Designing a minibinder against a DUF2442 domain-containing protein

The target is a DUF2442 domain-containing protein from Bacteroidales.

Target sequence: MMKLIWVTDAKVCNGYELLVTFNDGCRNIFDCRILLEGGNALYEPLQDAKAFKEIALDGWTVTWKDGTIDVAPEFLYEKGIPVE

Starting binder sequence: NNFDPREYVRRRLSRMMRNVVKMKMFVKEGKMSEEVAEEEFEIESKMLLDVVEQAGMSSEEAIEILEEVKEEKKEEFPEEIVEEVYEEIKEVLQ

The two are predicted to dock like this:
Amino acid sequence: MMKLIWVTDAKVCNGYELLVTFNDGCRNIFDCRILLEGGNALYEPLQDAKAFKEIALDGWTVTWKDGTIDVAPEFLYEKGIPVE
Amino acid sequence: NNFDPREYVRRRLSRMMRNVVKMKMFVKEGKMSEEVAEEEFEIESKMLLDVVEQAGMSSEEAIEILEEVKEEKKEEFPEEIVEEVYEEIKEVLQ
Repeated sequence: MMKLIWVTDAKVCNGYELLVTFNDGCRNIFDCRILLEGGNALYEPLQDAKAFKEIALDGWTVTWKDGTIDVAPEFLYEKGIPVE
Repeated sequence: NNFDPREYVRRRLSRMMRNVVKMKMFVKEGKMSEEVAEEEFEIESKMLLDVVEQAGMSSEEAIEILEEVKEEKKEEFPEEIVEEVYEEIKEVLQ
């Protein structure tokens, strides 16, 4: 059985990047410009850099705007770049 | 461990329904292309199936959770769109 993945910590860095730590201890850098440049209107409010920096953790993943915008933890895990 | 498998799947379905409902509304308003919305739904569907499998959950149990989520989302979004999205996600799970 593969394990379920969730976010345990996150920080905004380098403009639109997130440093994300997962429940298995792995850490990824995720470039959120992938979300912002894809034509998905769900993420449009994050085009404002101030809004992008105001992240929160809901115990499962990274959220914005009081939990109304988020990114799947699996997406952060699969599309992020591992750091040591 | 903060998550049992049922709660994890519930959070995933709640997120997916909210996002797909919003995308349908954005497409109707001309704020998002149908092509992008379809691509995003495909991505979400693949992730959902992976999560349901990893949770060790039957499709019947996942559909029961989807029913609960549907009723919650009708309090936030137009019922017609929520029902349409429910049927689309249910088809993915079957």

All structures and outcomes here are computed rather than measured, with each mutation judged by how a structure prediction model scores the interface.

The first candidate carries Phe3Leu, and its predicted binding is about the same as that of the starting design. In a binder loop, Phe3 rests against target Trp6, Gly59 and Trp60. The smaller leucine loses Gly59 but keeps both tryptophans, which may be enough here. The starting design remains the parent, the design on which each candidate is built until one surpasses it.

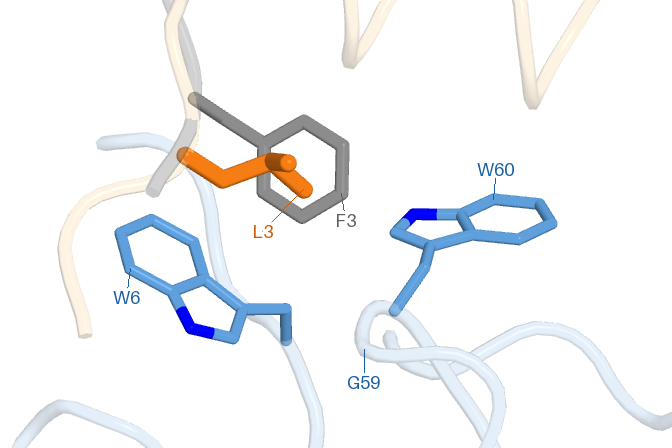
Phe3Leu beside target Trp6, Gly59 and Trp60, with the old side chain in gray, the new one in orange and target residues in blue. Throughout, dashed lines are the polar contacts of just the one model drawn; some don't hold up in repeat predictions, and the text doesn't count them.

Arg15Phe, in the binder's first helix, leaves expected affinity essentially unchanged. Arginine lies against target Trp60, Asp70 and Ala72 and forms a salt bridge with Asp70. Phenylalanine gives up the bridge, keeps those neighbours and adds target Val71, so extra nonpolar contact plausibly offsets the lost charge pair. The candidate is set aside.

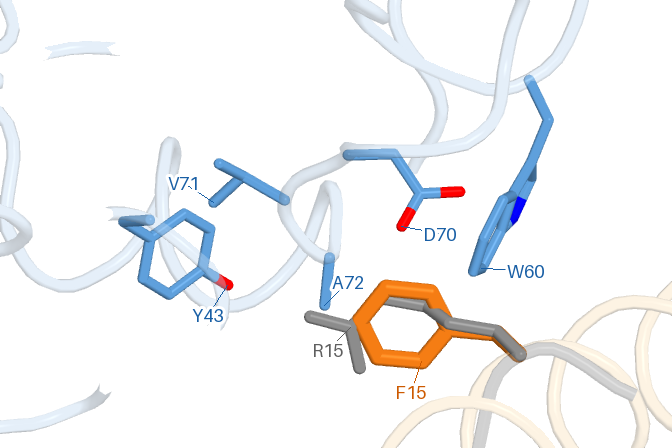
Arg15Phe among target Tyr43, Trp60, Asp70, Val71 and Ala72.

Met23Phe is level with the parent by the score and is not kept. The flexible methionine, on the first helix, fits against target Leu42, whereas the rigid ring only grazes Leu42 and Asn40. Binder Met32 and Val36 also lose contacts nearby, which suggests that this patch tolerates some loosening.

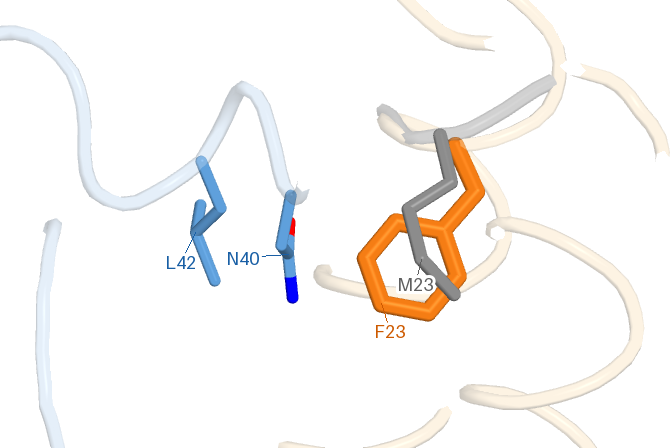
Met23Phe near target Asn40 and Leu42.

With Ala55Leu, in the binder's second helix, predicted binding is weaker. Alanine hardly reaches target Leu4, while leucine settles against it. Elsewhere, binder Phe3 and Arg18 gain contacts, but Tyr8 loses its packing against target Ile5 and Met32 leaves target Ala41. These mixed changes do not clearly explain the decline, and the mutation is dropped.

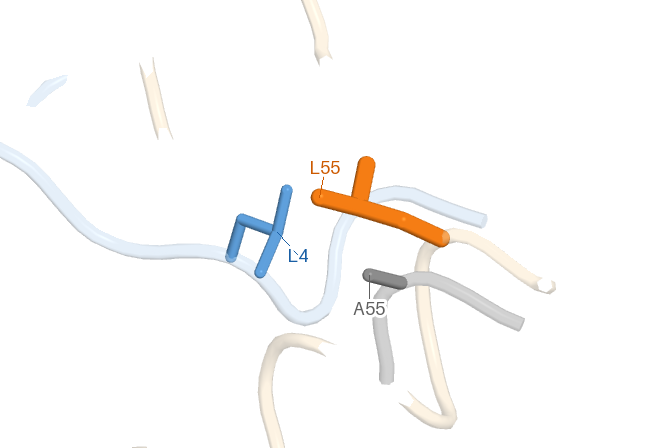
Ala55Leu next to target Leu4.

Asn2Asp makes no appreciable difference to predicted binding. This binder loop residue only brushes target Trp6 in either form, so the added negative charge seems to have little to act on. The parent stays.

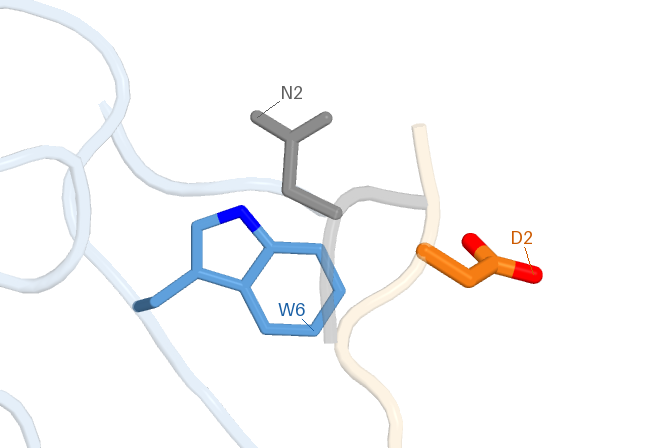
Asn2Asp beside target Trp6.

Val36Thr/Ala55Pro is expected to reduce affinity sharply and is discarded. Both sites lie in the second helix. Threonine trades valine's packing against target Asn40 for glancing contact with Gly38, Gly39 and Asn40, while proline finds no lasting partner. Binder Tyr8 loses packing against target Ile5 and Trp6, and binder Arg11 loses its salt bridge to target Asp58. Proline lacks the backbone hydrogen that a helix relies on and may distort the binder, although the two mutations are not tested separately.

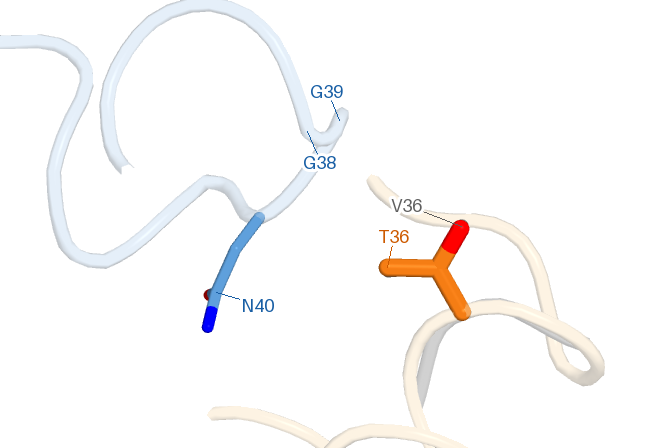
Val36Thr near target Gly38, Gly39 and Asn40.

For Arg15Phe/Met47Tyr, predicted binding is stronger. Phe15 makes the same trade as before. On the second helix, Met47 contacts only target Ala72, whereas tyrosine also lies against Glu74, Phe75 and Glu78 and hydrogen-bonds to Glu78. Because Arg15Phe alone is neutral, the comparison points to Tyr47, whose ring and hydroxyl suit a partly nonpolar, partly acidic surface. Whether it needs Phe15 is untested. Both mutations pass into the new parent.

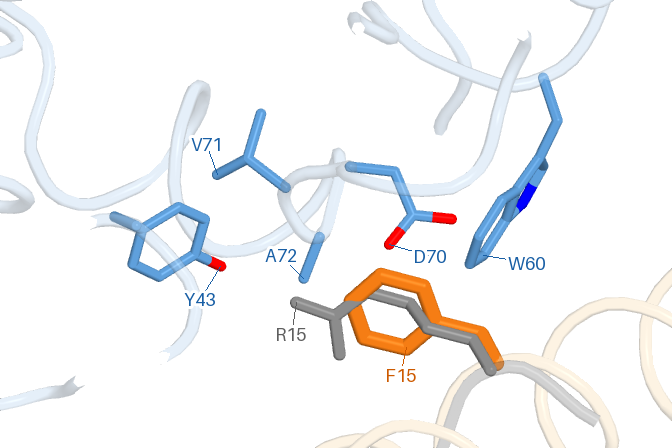
Arg15Phe with target Tyr43, Trp60, Asp70, Val71 and Ala72.

Phe3Leu, tried on this parent, is inferior by the score and is not retained. Leucine again keeps target Trp6 and Trp60 and loses Gly59, and this time binder Asn19 also loses a recently acquired hydrogen bond to target Asp70. The local change matches that of the first candidate, so its cost apparently depends on the rest of the binder.

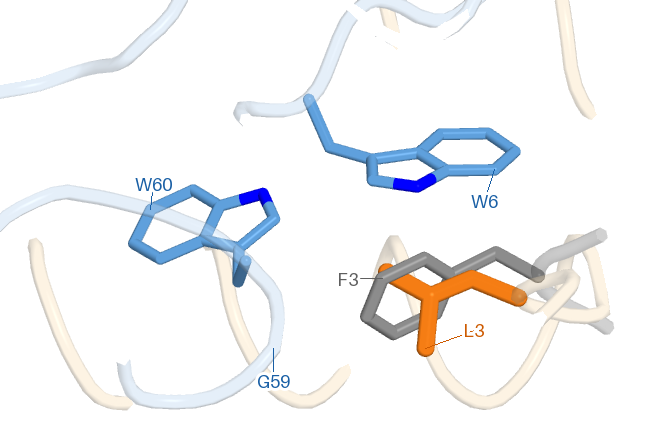
Phe3Leu alongside target Trp6, Gly59 and Trp60.

Expected affinity holds steady with Arg11Lys, in the first helix. Lysine preserves the salt bridge to target Asp58 and the packing against Trp60, giving up a hydrogen bond to the Asp58 backbone. A long, positive side chain of either kind seems to serve, and the parent keeps arginine.

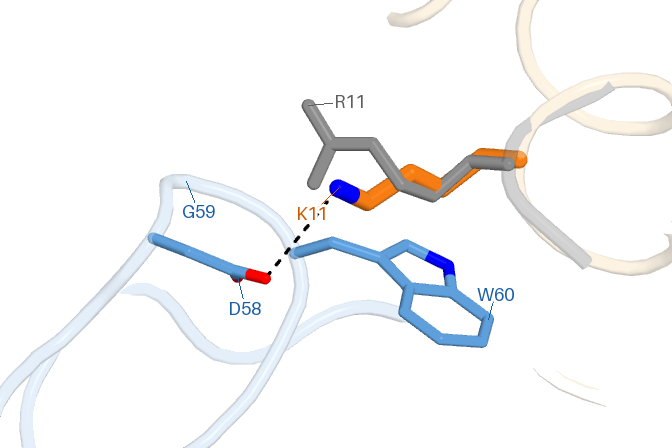
Arg11Lys near target Asp58, Gly59 and Trp60.

Tyr8Ile/Tyr47Trp gives far weaker predicted binding and is dropped. On the first helix, Tyr8 nestles among target Leu4, Ile5, Trp6 and Trp60, hydrogen-bonding to the Ile5 backbone and to Trp60. Isoleucine loses those bonds and the Ile5 packing, while tryptophan at binder position 47 retains tyrosine's contacts. The salt bridge from binder Arg11 to target Asp58 also disappears. The contacts suggest that a short, branched residue fills site 8 poorly, but the bulkier Trp47 could contribute too.

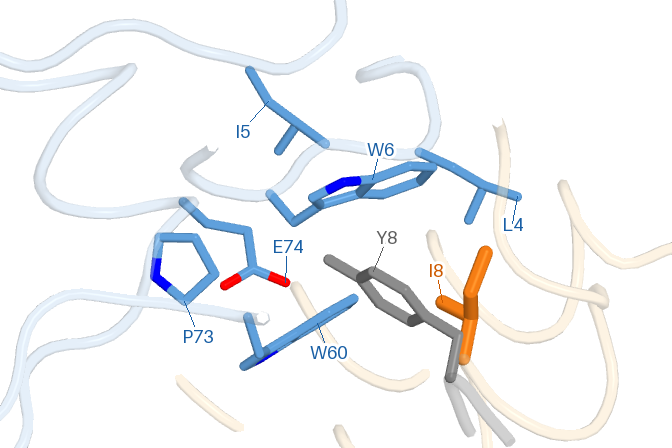
Tyr8Ile among target Leu4, Ile5, Trp6 and Trp60.

The Tyr8Phe/Glu40His candidate scores about the same as the parent, which stays in place. Phenylalanine loses the same local contacts as isoleucine, though it keeps an aromatic ring. On the second helix, Glu40 scarcely meets target Asn40, while histidine hydrogen-bonds to it and lies against Leu42 and Tyr43. Either the Tyr8 hydroxyl is dispensable or His40 compensates for it, and this pair cannot distinguish the two.

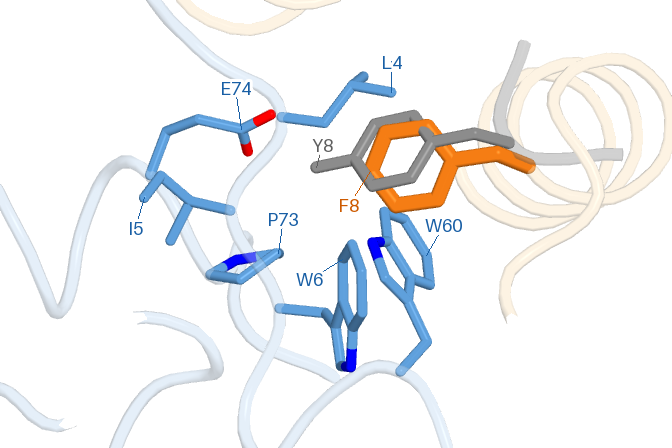
Tyr8Phe among target Leu4, Ile5, Trp6 and Trp60.

Arg11Asn is expected to reduce affinity and is not kept. The short, neutral asparagine still contacts target Trp60 but loses both the salt bridge and the backbone hydrogen bond to Asp58. Since lysine gives up that hydrogen bond without penalty, the charge pair is probably what matters.

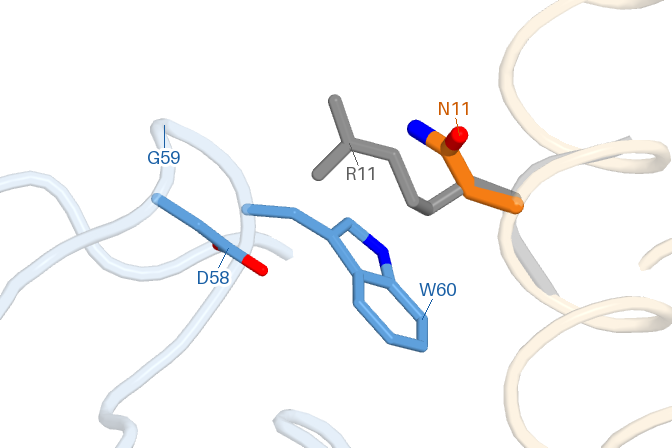
Arg11Asn near target Asp58, Gly59 and Trp60.

Phe15Met/Phe26Leu, both in the first helix, proves inferior by the score and is discarded. Each new residue keeps the old target partners: Trp60, Asp70, Val71 and Ala72 for Met15, and Ala41 and Leu42 for Leu26. Binder Asn19 loses its bond to target Asp70, and binder Met32 leaves target Ala41. Flat rings may cover these surfaces more fully, but neither mutation can be blamed alone.

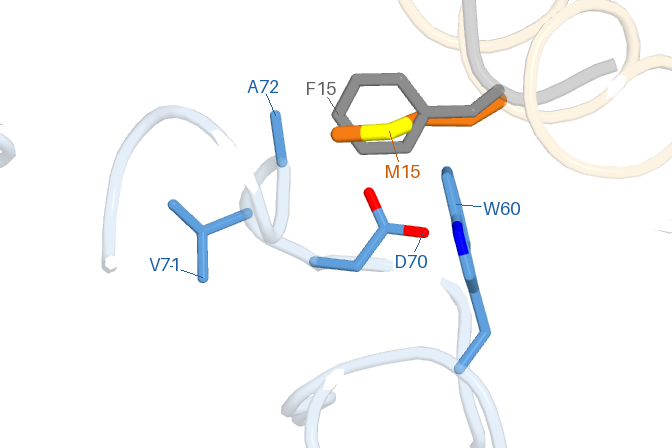
Phe15Met beside target Trp60, Asp70, Val71 and Ala72.

Predicted binding is little changed by Arg11Lys/Arg12Ser. Lysine again holds target Asp58. Next along the first helix, serine gives up arginine's salt bridge to target Glu74 and most of its contact with Trp60. That bridge therefore appears less important than the one at binder position 11. Neither mutation is carried forward.

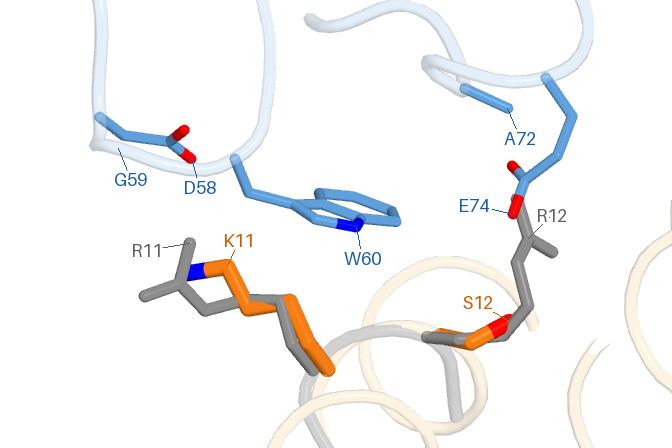
Arg11Lys/Arg12Ser with target Asp58, Trp60, Ala72 and Glu74.

Asn19Pro makes predicted binding much weaker and is dropped. Asparagine lies against target Leu42 and hydrogen-bonds to Asp70, whereas proline only skims Leu42. The changes spread to binder Phe3, which leaves target Trp6, and to binder Tyr8, which loses its packing against target Ile5 and its bond to Trp60. Proline probably bends or unsettles the first helix, which carries much of the interface.

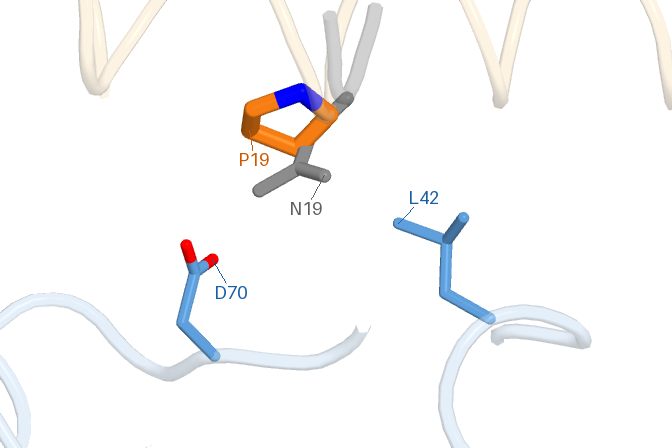
Asn19Pro near target Leu42 and Asp70.

Val51Ser, in the second helix, is expected to enhance affinity. Valine sits against target Leu4, while serine only lightly touches Leu4 and Glu74, and the bond from binder Asn19 to target Asp70 is lost. The contacts do not explain the gain, though a small polar residue may sit more comfortably near the acidic Glu74. This candidate becomes the parent.

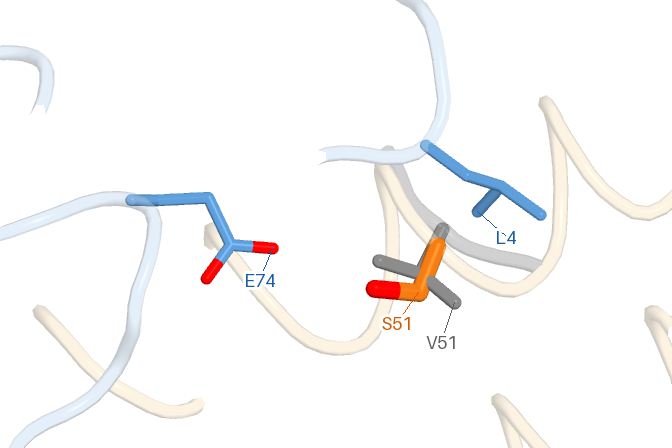
Val51Ser beside target Leu4 and Glu74.

By the score, Phe26Val is comparable to the new parent, and it is not adopted. Valine keeps target Leu42 but no longer reaches Ala41, while binder Asn19 regains its bond to target Asp70. A large ring thus seems unnecessary at this point in the first helix.

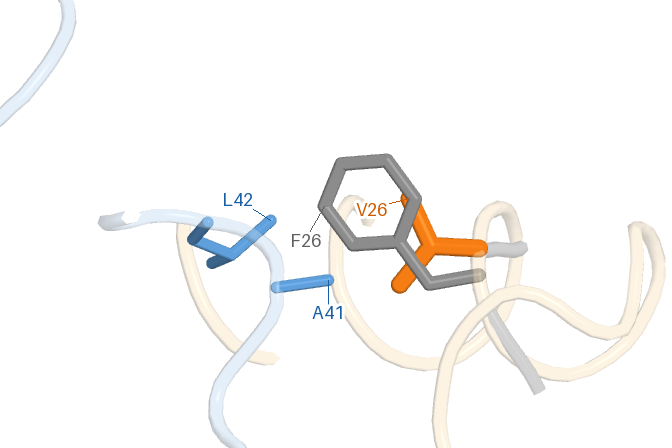
Phe26Val next to target Ala41 and Leu42.

Asp50Asn leaves predicted binding about where it was, so the parent stands. Both side chains lie against target Met2 from the second helix. Asparagine adds a hydrogen bond to the Met2 backbone, but binder Gln54 loses its own bond to that backbone, so the changes may simply cancel.

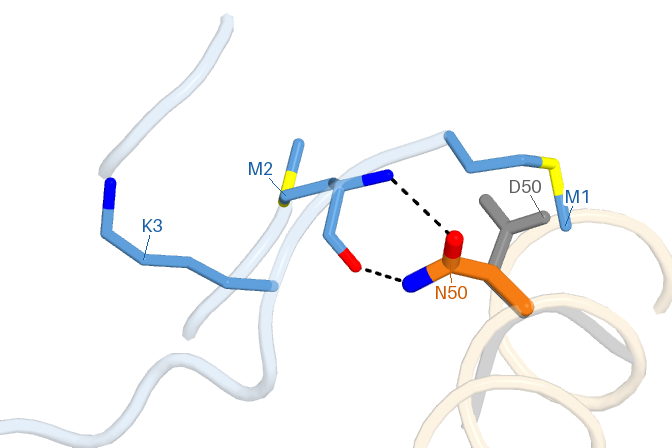
Asp50Asn near target Met1, Met2 and Lys3.

With Phe3Leu/Arg18Lys, expected affinity is similar to the parent's, and neither mutation is kept. In this parent Phe3 contacts only target Trp6 and Trp60, both of which leucine retains. On the first helix, lysine reproduces arginine's salt bridge to target Asp70 and its hydrogen bond to the Gly67 backbone. These preserved contacts plausibly account for the tie.

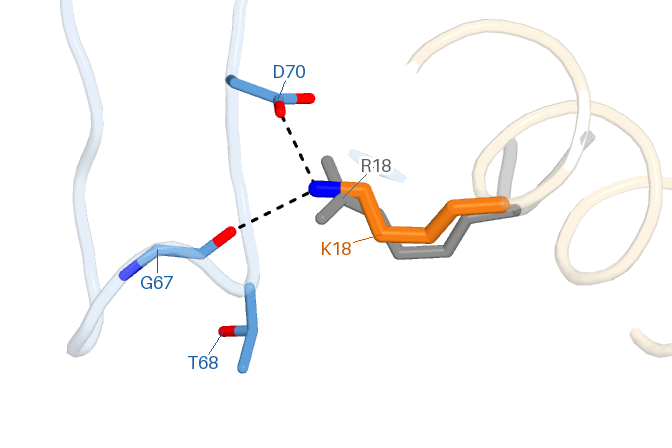
Arg18Lys beside target Gly67, Thr68 and Asp70.

The best design overall carries Arg15Phe/Met47Tyr/Val51Ser. Its predicted binding is far stronger than that of the starting design, and its interface is modelled with confidence.

Final binder sequence: NNFDPREYVRRRLSFMMRNVVKMKMFVKEGKMSEEVAEEEFEIESKYLLDSVEQAGMSSEEAIEILEEVKEEKKEEFPEEIVEEVYEEIKEVLQ

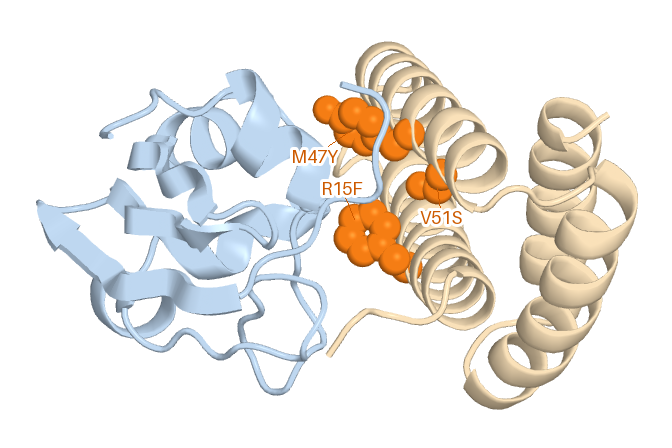
The whole final complex, with the target in pale blue, the binder in pale orange and the side chains that differ from the start as orange spheres.

Against this target, the predictions favor a binder whose first helix lays aromatic side chains around target Trp60 and offers positive charges to the nearby aspartates. Binder position 8 appears to suit an aromatic ring near target Leu4 and Trp6, although it is changed only in pairs. Position 11 favors arginine or lysine to reach target Asp58, and either seems to serve at position 18 opposite target Asp70. At position 15, phenylalanine and arginine do about equally well when compared directly.

On the binder's second helix, the predictions favor tyrosine at position 47, spanning target Ala72, Glu74, Phe75 and Glu78, and the small, polar serine over valine at position 51. Binder positions 23 and 26, near target Leu42, accept some variation in nonpolar side chains, and positions 2, 12 and 50 tolerate the changes tried. Phenylalanine is the safer choice at position 3, where leucine is neutral in some settings and costly in another.

The changes to avoid, by the same predictions, are proline within either interface helix, a short neutral residue at position 11 and leucine at position 55, along with the combinations Tyr8Ile/Tyr47Trp and Phe15Met/Phe26Leu.